Reading a Binding Site on L-Ectoine Synthase, One Substitution at a Time

The most distinctive residue of this site is a glutamate on a strand of the target, a negative charge that invites a basic partner. The target is L-ectoine synthase from Nocardia, possibly a single domain of it, an enzyme that makes the protective solute ectoine. The binder is a minibinder of 71 residues. All structures and all outcomes here are computed; none is measured.

Target sequence: MIVRTIRDITGTDRQVDTDHWISKRIVLSDDDVGFSYHETTVAAGTETPLHYPDYIEAVWLIEGHGHLIDRDSETAHTLAPGTMYLLDGHERHTIIADTRLRMYCVFAPAVPPGSD
Starting binder sequence: MKILSKEEQREIFREQFRRAKKRVKRAKKFLKKNGNTPESRKELKDALAYYAIILRAAKRDPELAKEFAKQ

This is the structural model for those sequences.
């Protein structure tokens, strides 16, 4: 059994900071469970292009508003509290943060330490 | 997983913007060629809505806003 809080991992090597987002990695590959689980905060007013060709990602948006751009289909989806999205096709996507966003992210397979 | 540099991110955005503009042009040509049908109106509406989202995002980045204002 593993129990961690956001406080336990804040400021440690389980936190990755970029100009646009902060990822707090609750579960990583070192935990040897086959998936990763992150809290990600995205800065308001940013546009962040992303692509994870080796991972499936599920995201649950807890706080904020914005848009999810599917760059492959040129489709936009509204992001609002309660929105979930699943990148099961390894889609090239862009997160547009109209406000600060806070979300929970699951990756499979597990993300190694120091990655996004 | 790779963290993109700022310049890599800007290049992806420039391509998004270029493709969004091209889609609007194609939707306008399709409407002109095939007439004002439910299908041609929907594609133009969707293309314009997508373009508006991308343009609005660009205006928040001062460097991208300058680039697109000069074009």
């Amino acid at each position: 059994m593993i129990v961690r809080t956001i406080r336990d991992i804040t400021g440690t090597d389980r936190q990755v900071d970029t100009d646009h987002w902060i990822s707090k990695r609750i579960v990583l590959s070192d935990d040897d469970v086959g998936f990763s689980y992150h809290e990600t905060t995205v800065a308001a007013g940013t546009e962040t292009p992303l692509h994870y060709p080796d991972y499936i990602e599920a995201v649950w948006l807890i706080e904020g508003h914005g848009h999810l751009i599917d760059r492959d289909s040129e489709t936009a989806h509204t992001l609002a509290p309660g929105t979930m999205y699943l990148l099961d096709g390894h889609e090239r996507h862009t997160i547009i943060a109209d406000t600060r966003l806070r979300m929970y992210c699951v990756f499979a397979p597990a993300v190694p330490p120091g990655s996004d | 997983m790779k963290i993109l540099s700022k310049e890599e991110q800007r290049e992806i955005f420039r391509e998004q913007f270029r493709r969004a503009k091209k889609r609007v042009k194609r939707a306008k040509k399709f409407l002109k060629k095939n007439g004002n049908t439910p299908e041609s109106r929907k594609e133009l509406k969707d293309a314009l809505a997508y373009y508006a989202i991308i343009l609005r995002a660009a205006k928040r980045d001062p460097e991208l806003a300058k680039e697109f204002a000069k074009q």

That glutamate is the target's Glu74. In the starting model, the binder's Arg19 forms a salt bridge with it, Arg23 hydrogen-bonds to its backbone, and Tyr50 packs against it and the neighboring Ile69 and Thr75. Arg19 and Arg23 lie on the binder's first helix, Tyr50 on its second. At the other end of the site, the binder's N-terminal loop places Met1 among the target's Tyr52, Tyr55, Phe107 and Val111. Each step below is compared with the parent sequence, meaning the best design so far.

The first step makes three substitutions: leucine in place of Ile3, which packs on the target's Thr18; leucine in place of Gln16, which packs on Arg71 and hydrogen-bonds to Thr94; and phenylalanine in place of Tyr50. Together they are predicted to strengthen binding, and the triple variant becomes the parent sequence. Leu3 now also reaches Asp19, His20 and Trp21, Leu16 packs on Ile69, and Phe50 adds Ala76 to its contacts. More nonpolar contact may be the reason, but the three effects cannot be separated.

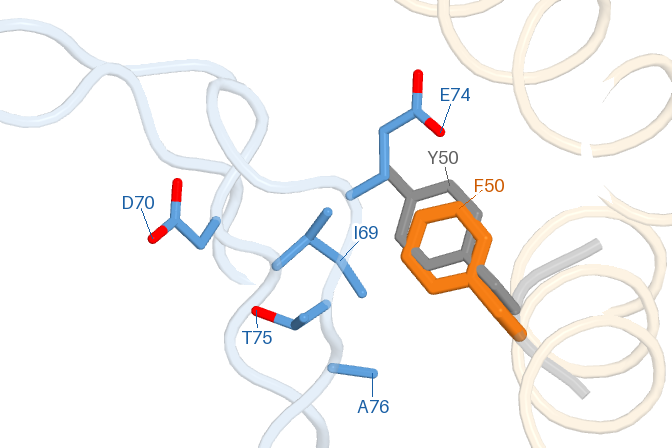
Close-up of phenylalanine (orange) in place of Tyr50 (gray), with the target's Ile69, Asp70, Glu74, Thr75 and Ala76 in blue. Each close-up shows one of several predicted models, with close polar atoms joined by dashes; the text follows the consensus of the predictions, so the two can differ.

The next step puts glycine in place of Arg23, on the first helix, whose side chain hydrogen-bonds to the backbone of Glu74. The substitution is predicted to destabilize the complex, so the parent sequence stands. Gly23 has no lasting contact with the target. Lys2 gains a contact with Asp116, and Arg19 no longer sits near the like-charged Arg92, yet neither change makes up for the loss. Glycine has no side chain to replace the hydrogen bond, which probably matters here.

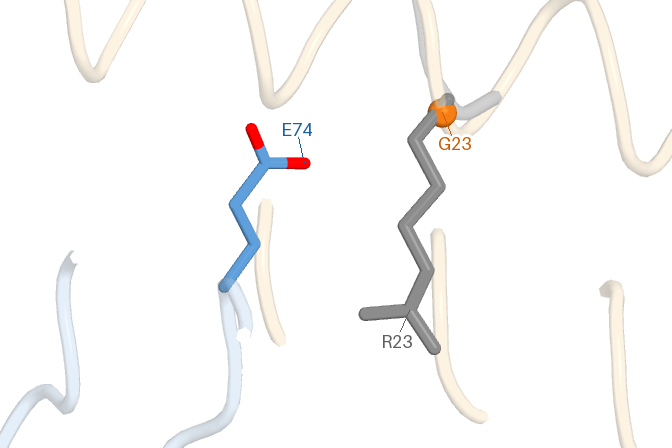
Close-up of glycine in place of Arg23, with the target's Glu74.

Now valine replaces Ile53, a second-helix residue that packs on the target's His67. Predicted affinity stays about the same, and the parent sequence is kept. Val53 still covers His67 and also meets Ala76. The two side chains are similar in size and equally nonpolar, which likely explains the small difference.

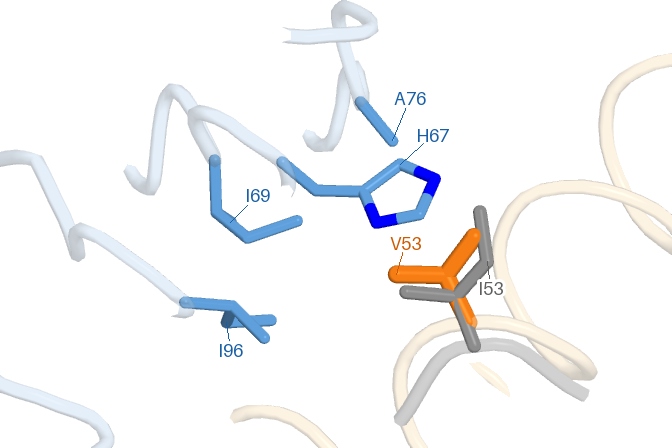
Close-up of valine in place of Ile53, with the target's His67, Ile69, Ala76 and Ile96.

In the N-terminal loop, isoleucine takes the place of Leu4, which makes only marginal contact with the target's Pro49. The predicted effect is neutral, and the parent sequence does not change. Ile4 rests more firmly on Pro49, but this is one nonpolar side chain exchanged for another of equal size, so little gain is to be expected.

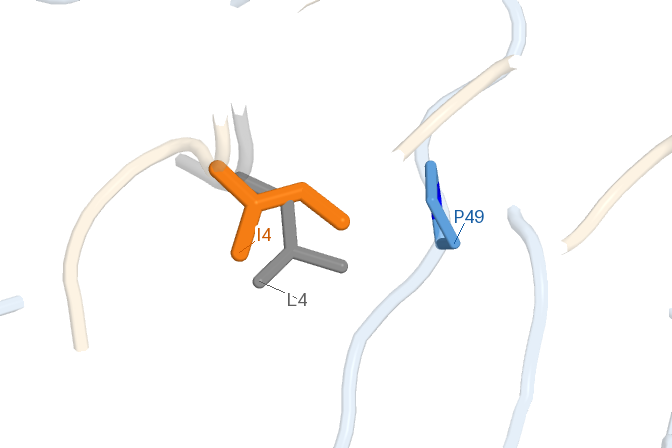
Close-up of isoleucine in place of Leu4, with the target's Pro49.

The following step places asparagine where Arg19 was. The arginine packs on Glu74, forms a salt bridge with it, and hydrogen-bonds to the backbone of Arg71, but it also lies close to the positive charge of Arg92. Predicted affinity barely moves, and the arginine stays. Asn19 keeps a hydrogen bond and packing with Glu74. Losing the attraction to Glu74 may be balanced by losing the repulsion from Arg92.

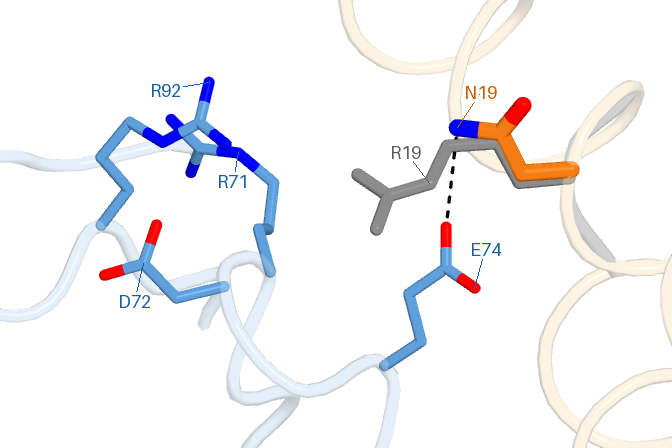
Close-up of asparagine in place of Arg19, with the target's Arg71, Asp72, Glu74 and Arg92.

Further along the same helix, isoleucine substitutes for Arg26, which at this stage only grazes Glu74. The complex is predicted to be about as stable as before, and the substitution is not carried forward. Ile26 has no lasting contact, and Arg19 loses its hydrogen bond to the backbone of Arg71. Since Arg26 contributes little contact in this parent, there is probably little to lose.

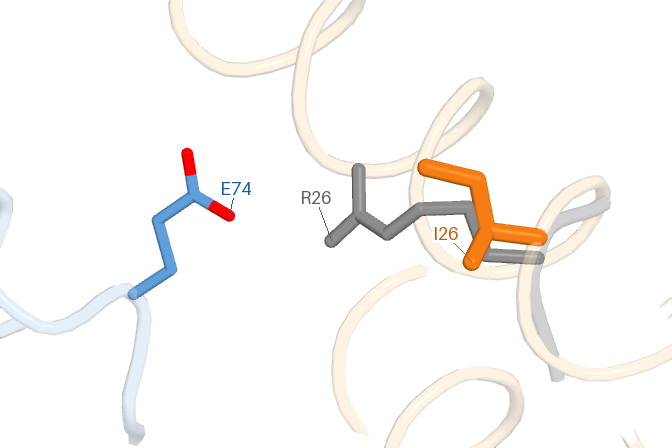
Close-up of isoleucine in place of Arg26, with the target's Glu74.

Four substitutions come together next: valine in place of Leu16, which packs on Ile69; lysine in place of Arg23, bound to the backbone of Glu74; tyrosine in place of Phe50, which packs on Ile69, Glu74, Thr75 and Ala76; and valine in place of Ile53, on His67. The set is predicted to stabilize the complex and becomes the parent sequence. Val16 now packs on Arg71, Lys23 lightly touches Ser73 and Glu74, and residues 50 and 53 keep their contacts. Arg26 gains a salt bridge with Glu74, a plausible contributor, while Arg19 loses its hydrogen bond to Arg71 and its closeness to Arg92. Valine at 53 was neutral alone; the other three remain entangled.

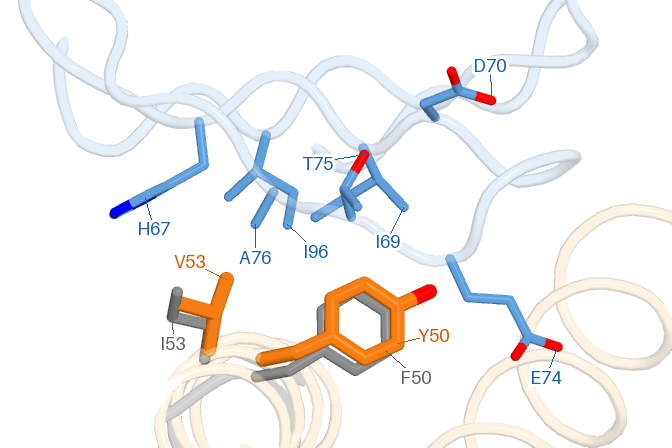
Close-up of tyrosine in place of Phe50 and valine in place of Ile53, with the target's His67, Ile69, Asp70, Glu74, Thr75, Ala76 and Ile96.

Alanine then replaces Ser40, a residue of the second helix that has no contact with the target. Predicted affinity is essentially unchanged, and the serine stays. Ala40 touches nothing on the target either, so a flat result is what its position suggests.

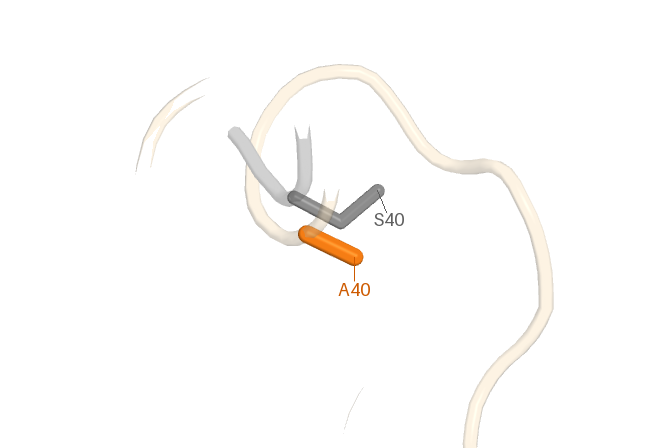
Close-up of alanine in place of Ser40, with no target residue near enough to be drawn.

Methionine in place of Ile12 comes next. The isoleucine sits on the first helix and packs on Pro49 and Arg71. This single substitution is predicted to weaken binding severely, and the parent sequence is retained. Met12 keeps Pro49 but loses Arg71, and Met1 loses Phe107 and Val111. Methionine's more flexible chain may fit less well, though the contacts alone do not fully explain so large a drop.

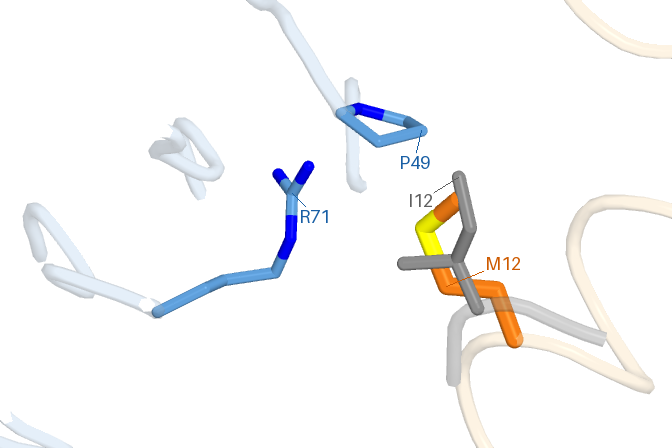
Close-up of methionine in place of Ile12, with the target's Pro49 and Arg71.

Another step makes four substitutions: tryptophan in place of Met1, which packs on Tyr52, Tyr55, Phe107 and Val111; methionine in place of Leu4, at the edge of Pro49; asparagine in place of Tyr50, on Ile69, Glu74, Thr75 and Ala76; and histidine in place of Arg60, which packs on Gly45 and Glu47 and forms salt bridges with Glu47 and Asp98. Predicted affinity decreases drastically, and none is kept. The model no longer places the binder reliably, so no new contacts can be read. Losing an aromatic ring at 50 and a strong positive charge at 60 may both hurt, but the blame cannot be divided.

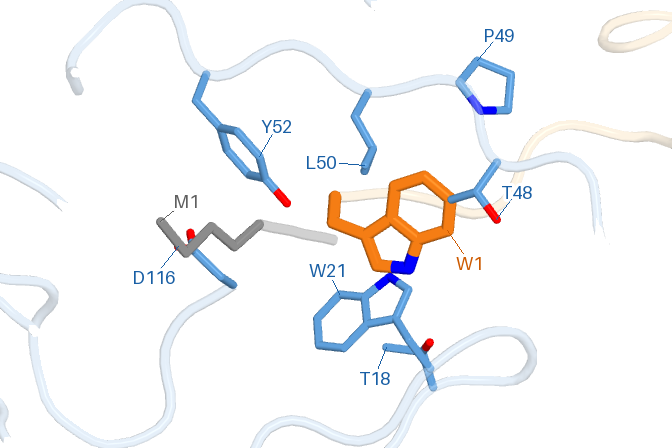
Close-up of tryptophan in place of Met1, with the target's Thr18, Trp21, Thr48, Pro49, Leu50, Tyr52 and Asp116.

In this step glutamine replaces Met1, in its pocket of Tyr52, Tyr55, Phe107 and Val111; threonine replaces Gln9, which packs on Pro49; and phenylalanine replaces Tyr50. The trio is predicted to destabilize the complex strongly, and the parent sequence remains. Gln1 keeps only Tyr52 and adds Asp116. Thr9 and Phe50 hold their old contacts, Leu4 gains Pro49, and Leu3 loses Asp19 and His20. A polar side chain among mostly nonpolar neighbors is a likely factor, not a proven one.

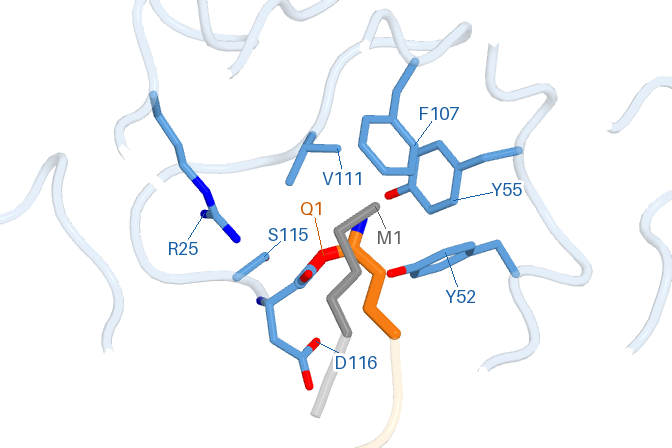
Close-up of glutamine in place of Met1, with the target's Arg25, Tyr52, Tyr55, Phe107, Val111, Ser115 and Asp116.

Phenylalanine now takes the place of Ala49, a second-helix residue that does not reach the target. The predicted effect is positive, and Phe49 enters the parent sequence. The new ring packs on Ala76, while Ile54 gives up its contact with Ile69. The added nonpolar surface probably outweighs that loss.

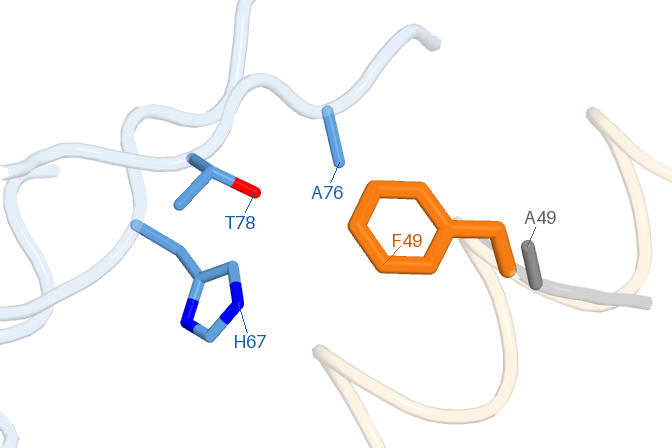
Close-up of phenylalanine in place of Ala49, with the target's His67, Ala76 and Thr78.

Four more substitutions arrive at once: phenylalanine in place of Lys2, which lightly touches Trp21 and Asp116; glutamine in place of Leu3, packed on Thr18, Asp19, His20 and Trp21; tyrosine in place of Ile12, on Pro49 and Arg71; and serine in place of Arg60, on Gly45, Glu47 and Asp98. Together they are predicted to weaken binding greatly, and the parent sequence is unchanged. Again the binder has no dependable placement, so the new contacts are unknown. Serine cannot supply the charge of Arg60, one possible cause among four.

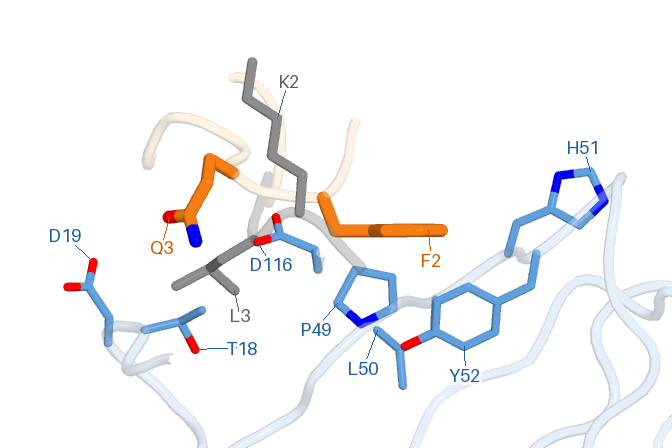
Close-up of glutamine in place of Leu3 and phenylalanine in place of Lys2, with the target's Thr18, Asp19, Pro49, Leu50, His51, Tyr52 and Asp116.

Alanine in place of Phe13 follows. This first-helix phenylalanine packs on the target's Glu47. The substitution is predicted to stabilize the complex, and Ala13 joins the parent sequence. Ala13 scarcely meets Glu47, Ala57 and Arg60 lose their packing on it, and Arg60 loses one salt bridge but keeps the one to Asp98. Fewer contacts would not suggest a gain; perhaps a large nonpolar ring is simply a poor partner for a charged glutamate.

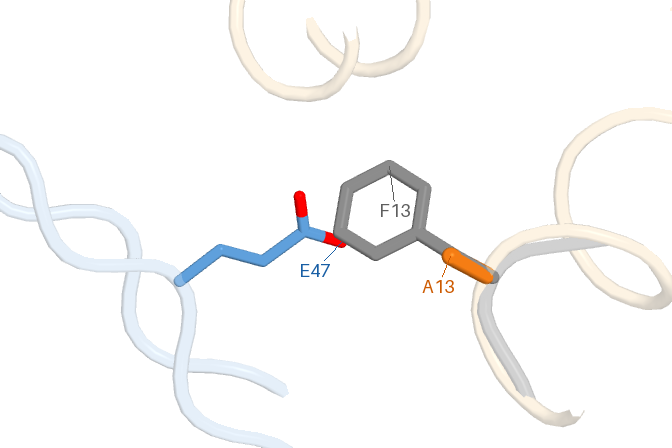
Close-up of alanine in place of Phe13, with the target's Glu47.

On the second helix, aspartate replaces Ala57, which packs on Ile96. Predicted affinity decreases, and the alanine stays. Asp57 still packs on Ile96 but now also lies against Glu47. Arg56 gains a hydrogen bond to His67 and a salt bridge with Asp98, and Arg60 hydrogen-bonds to the backbone of Ala97. Repulsion between two negative charges likely outweighs these gains.

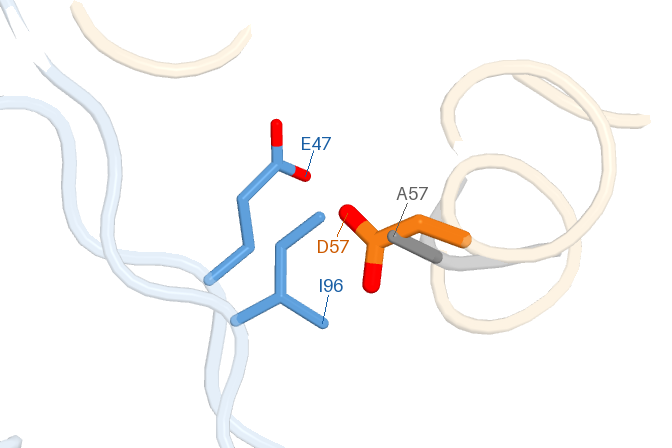
Close-up of aspartate in place of Ala57, with the target's Glu47 and Ile96.

Back in the loop, histidine replaces Leu3, which packs on Thr18, Asp19, His20 and Trp21. The substitution is predicted to weaken binding, and Leu3 remains. His3 keeps only Thr18 from that group, though its backbone hydrogen-bonds to Asp116 and Leu4 gains Pro49. Histidine is more polar than leucine, which may suit this packing role less well.

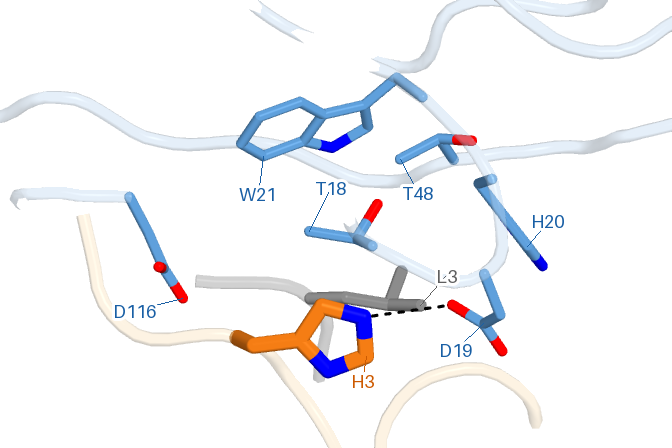
Close-up of histidine in place of Leu3, with the target's Thr18, Asp19, His20, Trp21, Thr48 and Asp116.

A further step combines leucine in place of Gln9, on Pro49; glutamine in place of Arg26, in its salt bridge with Glu74; tyrosine in place of Phe49, on Ala76; and tyrosine in place of Arg60, which packs on Gly45 and pairs with Asp98. The predicted effect is negative, and the parent sequence holds. Leu9 keeps Pro49, Gln26 loses the target, and Tyr49 adds a hydrogen bond to His67. Tyr60 packs on Gly45 and Thr46 and hydrogen-bonds to Asp98. Arg56 also bonds to His67, Ala57 packs on Glu47, and Met1 loses Tyr55. Two salt bridges disappear, a reasonable suspect, but no substitution is tested alone.

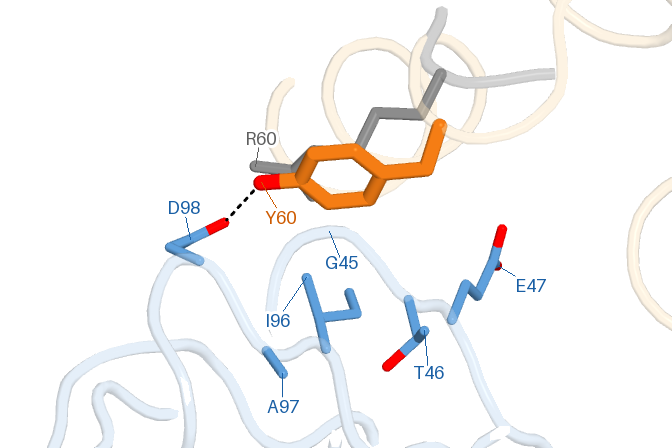
Close-up of tyrosine in place of Arg60, with the target's Gly45, Thr46, Glu47, Ile96, Ala97 and Asp98.

The best design overall is therefore the parent sequence that contains Ala13. It differs from the start by Leu3, Ala13, Val16, Lys23, Phe49 and Val53, and is predicted to bind far more strongly.

Final binder sequence: MKLLSKEEQREIAREVFRRAKKKVKRAKKFLKKNGNTPESRKELKDALFYYAVILRAAKRDPELAKEFAKQ

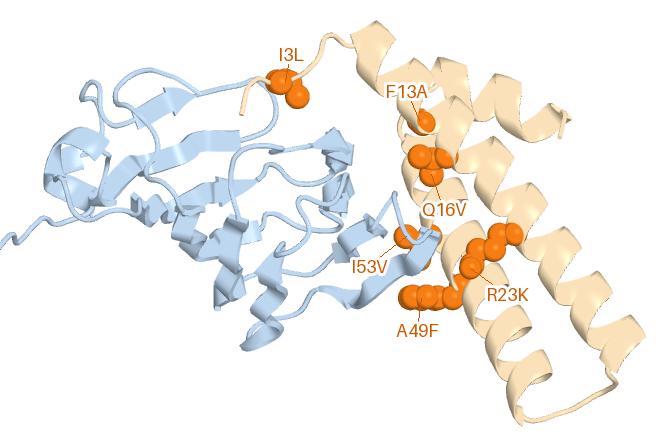
The whole final complex, with the target in pale blue, the binder in pale orange, and the side chains that differ from the start as orange spheres.

What does this target want from a binder? Around Glu74, the predictions favor basic side chains. Position 23 does better with arginine than with glycine, and lysine is accepted there as part of a favorable set. Position 19 tolerates asparagine, so a polar partner can be enough. Beside Glu74, position 50 carries an aromatic ring; tyrosine and phenylalanine each appear in improved designs, so the value of the hydroxyl is unsettled. Phenylalanine at 49 is favored over alanine, and valine or isoleucine serves equally at 53.

At the other end, the predictions favor leucine over histidine at position 3 and isoleucine over methionine at 12. Met1 suits its largely nonpolar pocket, although its replacements were tried only in company. Near Glu47, they favor small, uncharged side chains: alanine rather than phenylalanine at 13, and alanine rather than aspartate at 57. Arg60 pairs with Asp98, and every set that removes it is predicted to do worse, though never on its evidence alone. The things to avoid are added negative charge beside Glu47, bulk at position 13, and the loss of side chains that already fit.